Biochemist: A helix on this target carries an exposed tyrosine, and the nanobody's framework gathers around it. The target is archaeal large ribosomal subunit protein eL33.

Target sequence: MFTMRAIVKNFRRGRNRTRSNQLVLDIAKITSARDAYRMIGRKVLITLPAGKKLIGKIISTHGSKGRVRAHFQKGLPGDALGVKAVISD

Starting nanobody: QVQLQESGGGLVQPGGSLRLSCAASGSTISDSYVGWYRQAPGKQREPVAISLLGGETNYAEPVKGRFTISRDNAQNKVYLQMNSLKPEDTAVYYCWLLKSATLGDSWGQGTQVTVSS

Here is the predicted structure of the unmutated complex.
Amino acid sequence: MFTMRAIVKNFRRGRNRTRSNQLVLDIAKITSARDAYRMIGRKVLITLPAGKKLIGKIISTHGSKGRVRAHFQKGLPGDALGVKAVISD
Amino acid sequence: QVQLQESGGGLVQPGGSLRLSCAASGSTISDSYVGWYRQAPGKQREPVAISLLGGETNYAEPVKGRFTISRDNAQNKVYLQMNSLKPEDTAVYYCWLLKSATLGDSWGQGTQVTVSS
Repeated sequence: MFTMRAIVKNFRRGRNRTRSNQLVLDIAKITSARDAYRMIGRKVLITLPAGKKLIGKIISTHGSKGRVRAHFQKGLPGDALGVKAVISD
Repeated sequence: QVQLQESGGGLVQPGGSLRLSCAASGSTISDSYVGWYRQAPGKQREPVAISLLGGETNYAEPVKGRFTISRDNAQNKVYLQMNSLKPEDTAVYYCWLLKSATLGDSWGQGTQVTVSS
């Protein structure tokens, strides 16, 4: 089983201002867009402070410094910021 | 379940072009992320080009400027235009789809691209 730690850095606001189900993640030890690109398609698990678990998938790189965007099935609450995430195959 | 079928692979000389097609059935692609991965002999499958829901596209660094992903939502097809092909592009190319509503993904069977003199 492959896992990597990540931190939720920001909500992704798209061109559609109602798009609140995407998050920007900062992934441990990933610092370039090239390495981040290899993460596309991987599963993301977030455990919110209240214990609720959310599942998403990485769908794109974000910027040049190794961050990624992940899409989640449901809109995300504001308390997701700064929360740890686990990335797996 | 979404079914994906690639076509358009083959043997081409360095500097040549190919256009890969992927026909999707069992669901529309308009609500999906779609893309292409490739797997060269002895290597892991890697993403090559991704088309996002809003029209944004992402490319792996070795193919930027040479490959172009596109989609035709009305015909439920995804394309990869590959120009200026190099021997290192030799791989099996797989169509990939991720439904945004369920986060379920689907893969095609792959099409071989061989770039050789």

How do they meet?

Structural biologist: Every structure and effect on binding here is computed by a predictive model, not measured. With each chain numbered sequentially, not by an antibody scheme, the target's Tyr37 lies against the binder's Pro47, Asn58 and Ala60. The CDR loops cover neighbouring target strands, around Lys57, Ile59 and His71.

Biochemist: What happens with Ala101→Gly and Thr102→Asn in the binder's CDR3?

Structural biologist: They are predicted to diminish binding sharply. Ala101 only grazes the target's Gln73, while Thr102 hydrogen-bonds to it through its backbone. The mutant has no reliable pose; perhaps glycine and asparagine leave the loop too flexible.

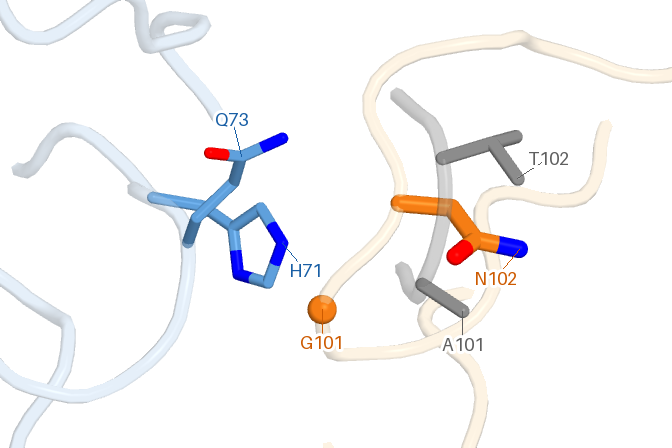
Ala101→Gly and Thr102→Asn near the target's His71 and Gln73, with old side chains gray, new ones orange and target residues blue. Dashes in these pictures mark polar contacts in a single prediction; the text goes by what most predictions agree on, which may be fewer bonds.

Biochemist: And Tyr59→Ala in CDR2, with Leu103→Phe in CDR3?

Structural biologist: Predicted binding falls steeply. Tyr59 hardly reaches the target, but Leu103 nestles against its Gly56, His71, Phe72 and Gln73. A rigid ring may not fit there, though the model cannot place this design confidently.

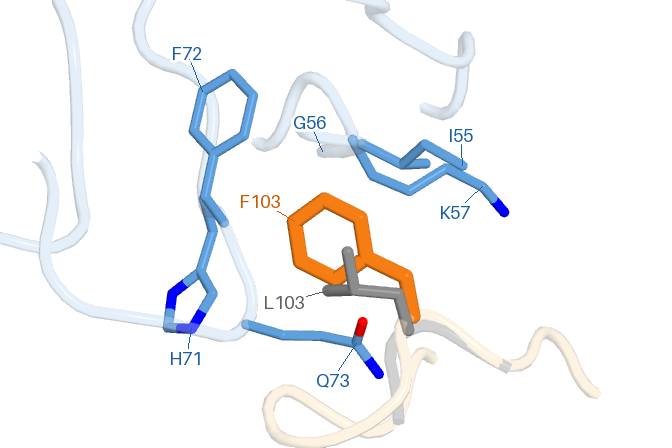
Leu103→Phe overlaid on the earlier pose, near the target's Gly56, His71, Phe72 and Gln73.

Biochemist: What about Asn58→Gly in CDR2, with Thr102→Asp?

Structural biologist: This pair is also predicted to diminish binding greatly. Asn58 rests on the target's Tyr37 and hydrogen-bonds to its Ser60 and Thr61. Glycine has no side chain for that job, which may be why no dependable pose emerges, but the aspartate could contribute too.

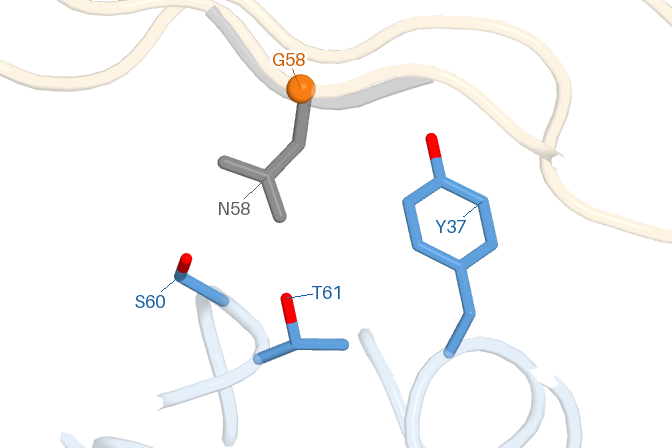
Asn58→Gly overlaid on the earlier pose, beside the target's Tyr37, Ser60 and Thr61.

Biochemist: How does Asp31→Thr in CDR1 fare, with Asp105→Thr in CDR3?

Structural biologist: It is predicted to boost binding greatly, and this design becomes the running best. Position 31 has no stable target contact either way. At 105, a salt bridge to the target's Lys57 becomes a hydrogen bond. Burying a neutral hydroxyl may cost less than burying a carboxylate, but the contacts alone don't explain the gain or divide the credit.

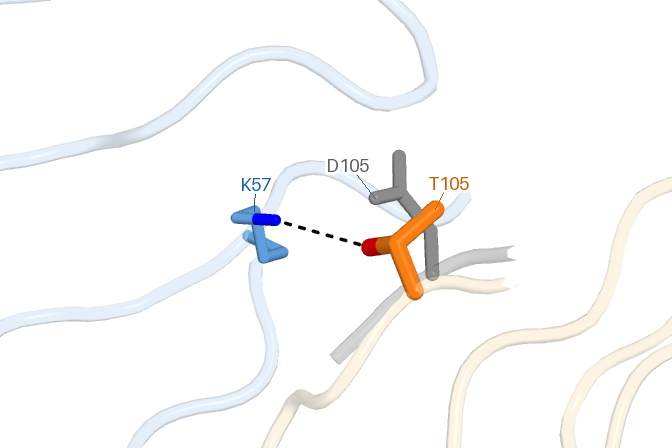
Asp105→Thr beside the target's Lys57.

Biochemist: Keeping both threonines, what do Tyr33→Leu in CDR1 and Leu103→Tyr do?

Structural biologist: The model expects much weaker binding. Tyr33 lies against the target's Ile59 and His71 and hydrogen-bonds to Gln22 and His71; leucine offers neither ring nor hydroxyl. Tyrosine at 103 may also crowd leucine's niche. With no trustworthy pose, both remain inferences.

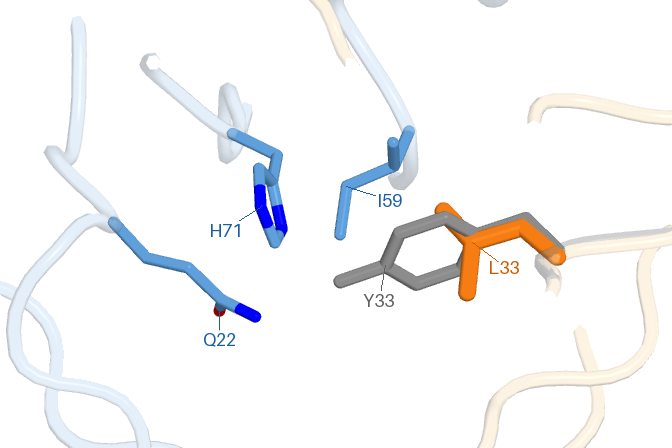
Tyr33→Leu overlaid on the earlier pose, near the target's Gln22, Ile59 and His71.

Biochemist: Suppose CDR2 takes Leu52→Phe and Asn58→Tyr.

Structural biologist: Binding is predicted to diminish markedly. In the running best, Leu52 sits against the target's Ile59 and Ser60, and Asn58 hydrogen-bonds to its Tyr37 and Ser60. The two new rings may disturb that arrangement, but their placement is uncertain.

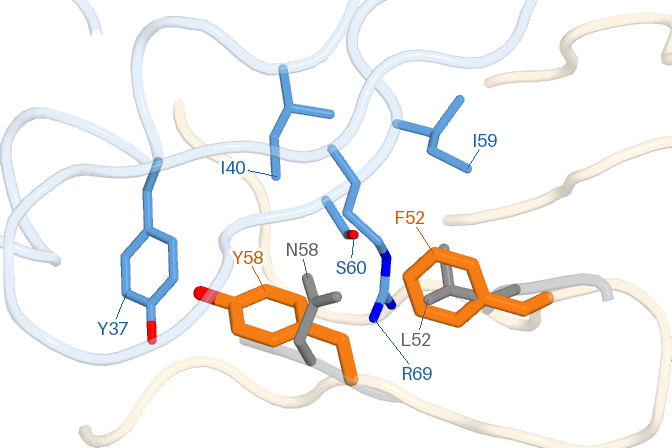
Leu52→Phe and Asn58→Tyr near the target's Tyr37, Ile40, Ile59 and Ser60.

Biochemist: And Asn58→Tyr paired with Tyr59→Asn?

Structural biologist: Again, a large predicted loss. Tyr58 packs against the target's Tyr37, Ile40 and Thr61, but asparagine's hydrogen bonds are gone, and Asn59 loses the faint touch on that Tyr37. Added packing seems a poor substitute for polar contacts here.

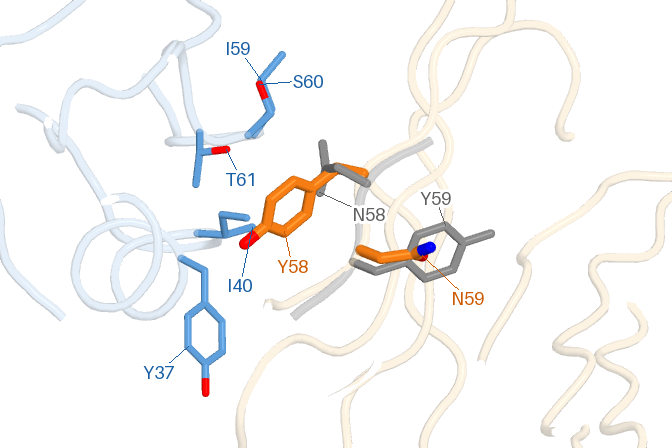
Asn58→Tyr and Tyr59→Asn near the target's Tyr37, Ile40, Ser60 and Thr61.

Biochemist: What if Tyr59→Asn comes with Ser100→Tyr in CDR3?

Structural biologist: That is predicted to boost binding, so both join the running best. Tyr100 keeps serine's backbone hydrogen bond to the target's His71 and adds packing against it, plausibly because flat rings pair well. Asn59 only brushes the target's Tyr37, while the backbone of the binder's Ala60 gains a hydrogen bond to it. Either mutation could matter, and tolerance of Asn59 here points to Tyr58 as the previous design's problem.

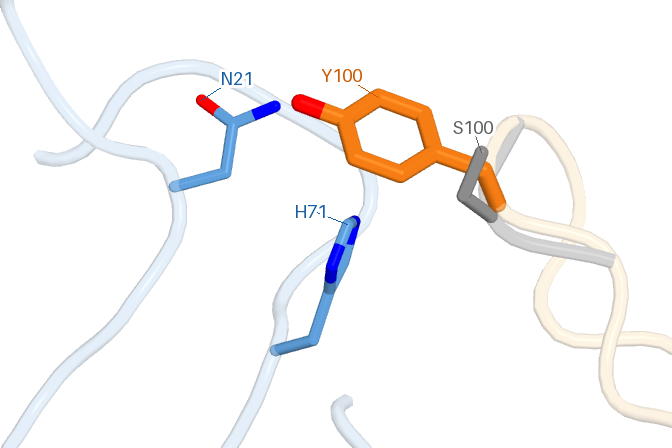
Ser100→Tyr near the target's Asn21 and His71.

Biochemist: What comes of Leu103→Asp and Thr105→Ile?

Structural biologist: A severe drop in predicted binding, without a credible pose. Aspartate puts charge where leucine packs against the target, and isoleucine cannot make threonine's hydrogen bond to the target's Lys57. Both swaps plausibly mismatch their surroundings.

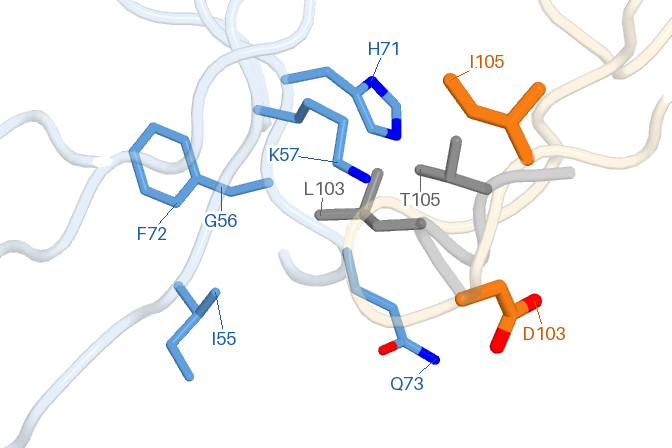
Leu103→Asp and Thr105→Ile near the target's Gly56, Lys57, His71 and Phe72.

Biochemist: And Asn58→His with Asn59→Leu?

Structural biologist: They are predicted to diminish binding substantially. His58 keeps the backbone hydrogen bond to the target's Tyr37, leans on Ser60 and bonds to Arg69, but gives up packing on Tyr37 and hydrogen bonds to Ser60 and Thr61. Leu59 remains peripheral, and the binder's Pro62 leaves the target's Arg34. The fit along the helix may have loosened.

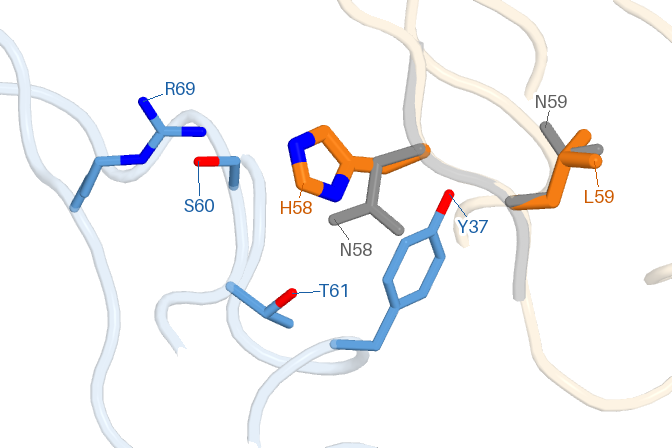
Asn58→His and Asn59→Leu near the target's Tyr37, Ser60, Thr61 and Arg69.

Biochemist: How about Tyr33→Arg with Asn59→Asp?

Structural biologist: The prediction is far weaker binding, with no settled pose. Asn59 has little contact to lose, so I suspect position 33, where a flexible, charged chain replaces the ring lying on the target's Ile59 and His71.

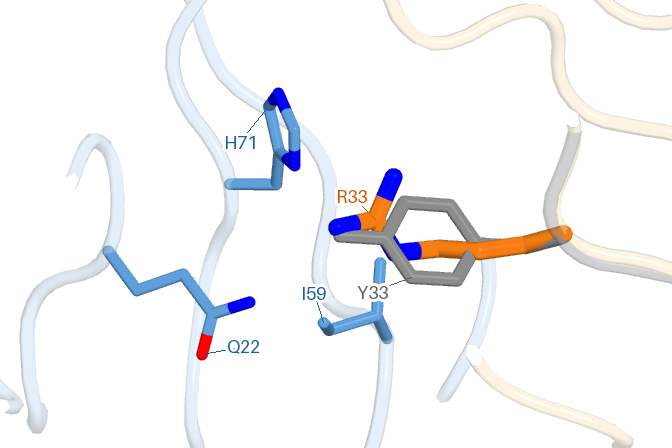
Tyr33→Arg overlaid on the earlier pose, near the target's Gln22, Ile59 and His71.

Biochemist: What do Ser30→Arg in CDR1 and Leu52→Tyr do?

Structural biologist: Together they are predicted to boost binding, giving a new running best. Neither residue at 30 holds a lasting target contact. Tyr52 retains packing on the target's Ile59 and Ser60 and adds a hydrogen bond to Ile59's backbone. That may outweigh two losses: the binder's Tyr33 no longer bonds to the target's Gln22, nor its Glu56 to the target's Arg69. Arg30's share is unknown.

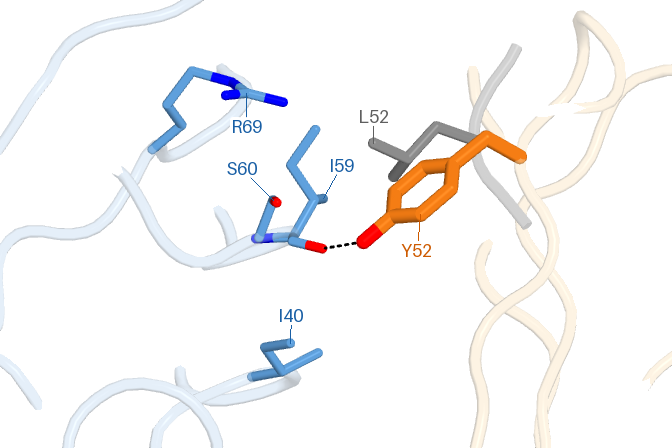
Leu52→Tyr near the target's Ile40, Ile59, Ser60 and Arg69.

Biochemist: On that background, what about Tyr33→Arg with Leu103→Val?

Structural biologist: Modelled binding diminishes heavily, and the pose is unresolved. Arginine again removes the ring from the target's Ile59 and His71. Valine stays hydrophobic but may be too short to span Leu103's contacts.

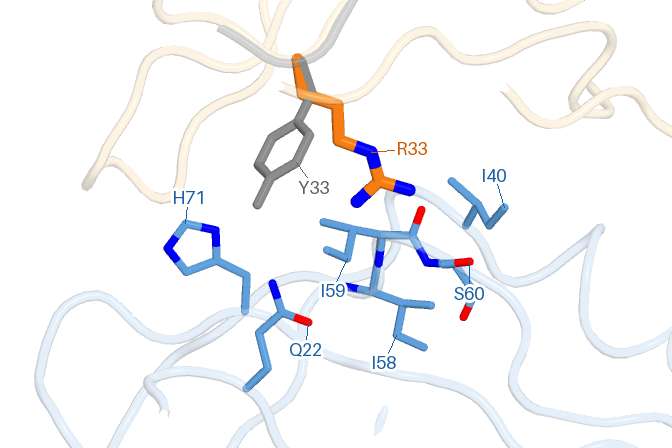
Tyr33→Arg overlaid on the earlier pose, near the target's Ile40, Ile59, Ser60 and His71.

Biochemist: And Tyr33→Gly with Leu103→Trp?

Structural biologist: These too are predicted to diminish binding drastically. Glycine would leave a gap over the target's Ile59, while tryptophan may overfill the space by its Gly56 and Phe72. There is no convincing pose to check this against.

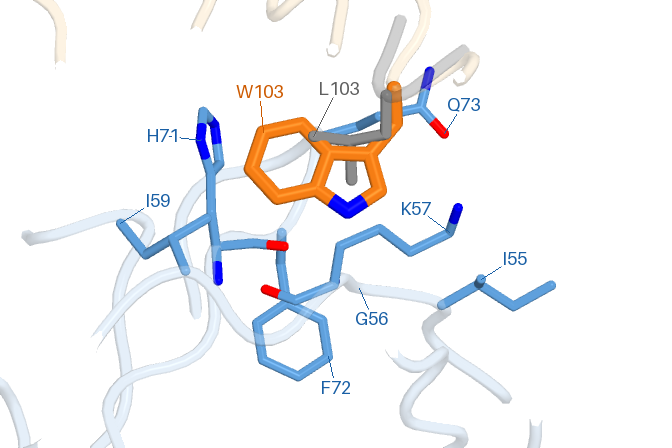
Leu103→Trp overlaid on the earlier pose, near the target's Gly56, Lys57, His71 and Phe72.

Biochemist: How do Tyr33→Phe and Asn58→Arg compare?

Structural biologist: Expected binding is much poorer. Phe33 preserves packing on the target's Ile59 and His71 but lacks the hydroxyl that bonds to His71. Arg58 keeps the backbone bond to the target's Tyr37 and gains hydrogen bonds to Ser60 and Thr61, yet stops packing on Tyr37 and brings positive charge close to Arg69. Repulsion and the missing hydroxyl could both count.

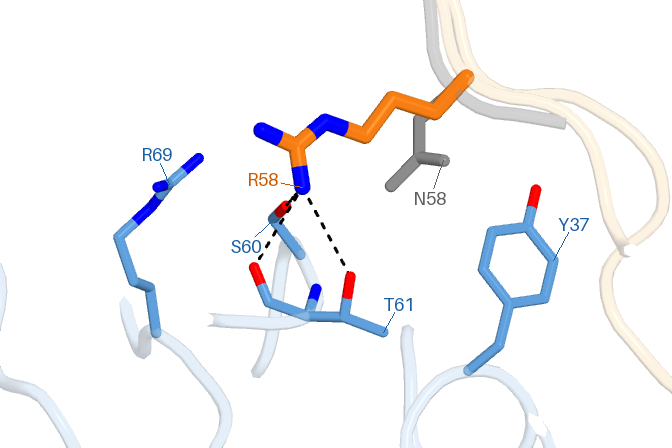
Asn58→Arg near the target's Tyr37, Ser60, Thr61 and Arg69.

Biochemist: What about Tyr33→Ser with Thr102→Tyr?

Structural biologist: The pair is predicted to diminish binding strongly, leaving no reliable pose. Serine has a hydroxyl but probably lacks the reach to replace tyrosine at the target's Ile59 and His71. Thr102 by now only skims the target's Gln73, though a bulky replacement could disturb the loop.

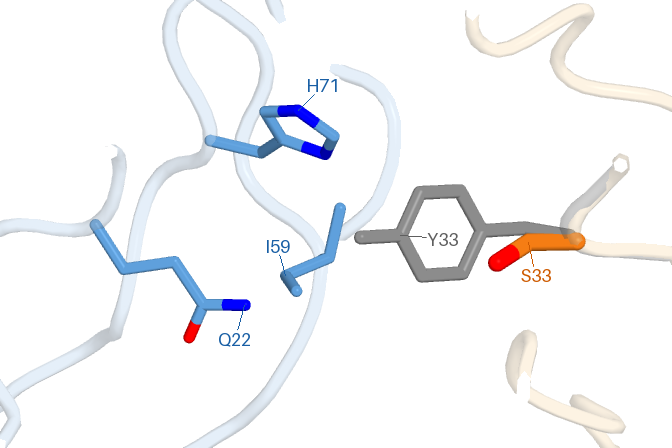
Tyr33→Ser overlaid on the earlier pose, near the target's Gln22, Ile59 and His71.

Biochemist: Which design is best overall?

Structural biologist: The one carrying Ser30→Arg, Asp31→Thr, Leu52→Tyr, Tyr59→Asn, Ser100→Tyr and Asp105→Thr. It is predicted to bind far better than the start, with a confidently modelled interface.

Final nanobody: QVQLQESGGGLVQPGGSLRLSCAASGSTIRTSYVGWYRQAPGKQREPVAISYLGGETNNAEPVKGRFTISRDNAQNKVYLQMNSLKPEDTAVYYCWLLKYATLGTSWGQGTQVTVSS

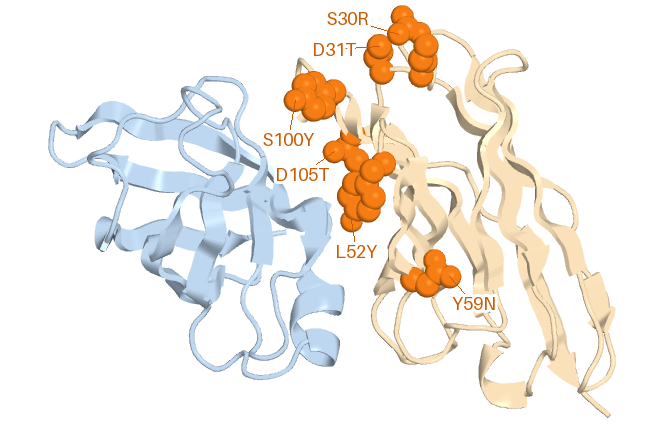
The whole final complex, with the target pale blue, the binder pale orange and side chains differing from the start as orange spheres.

Biochemist: So what does this target want from a binder?

Structural biologist: The predictions favor tyrosines at binder positions 33, 52 and 100, combining packing with hydrogen bonds around the target's Ile59 and His71. They favor leucine at 103, against the target's Gly56 and Phe72, and neutral threonine at 105, facing its Lys57. Compact, polar Asn58 suits the target's Tyr37, alongside framework contacts from Pro47, Val48, Ala49 and Ala60, while the binder's Glu46 pairs with the target's Arg38.

They disfavor losing the ring or hydroxyl at 33, changing size or adding charge at 103, and placing glycine, rings or positive charge at 58. Every design that alters Thr102 also fares poorly. Because all mutations come in pairs, these preferences are inferred from patterns, and none is established for a single residue.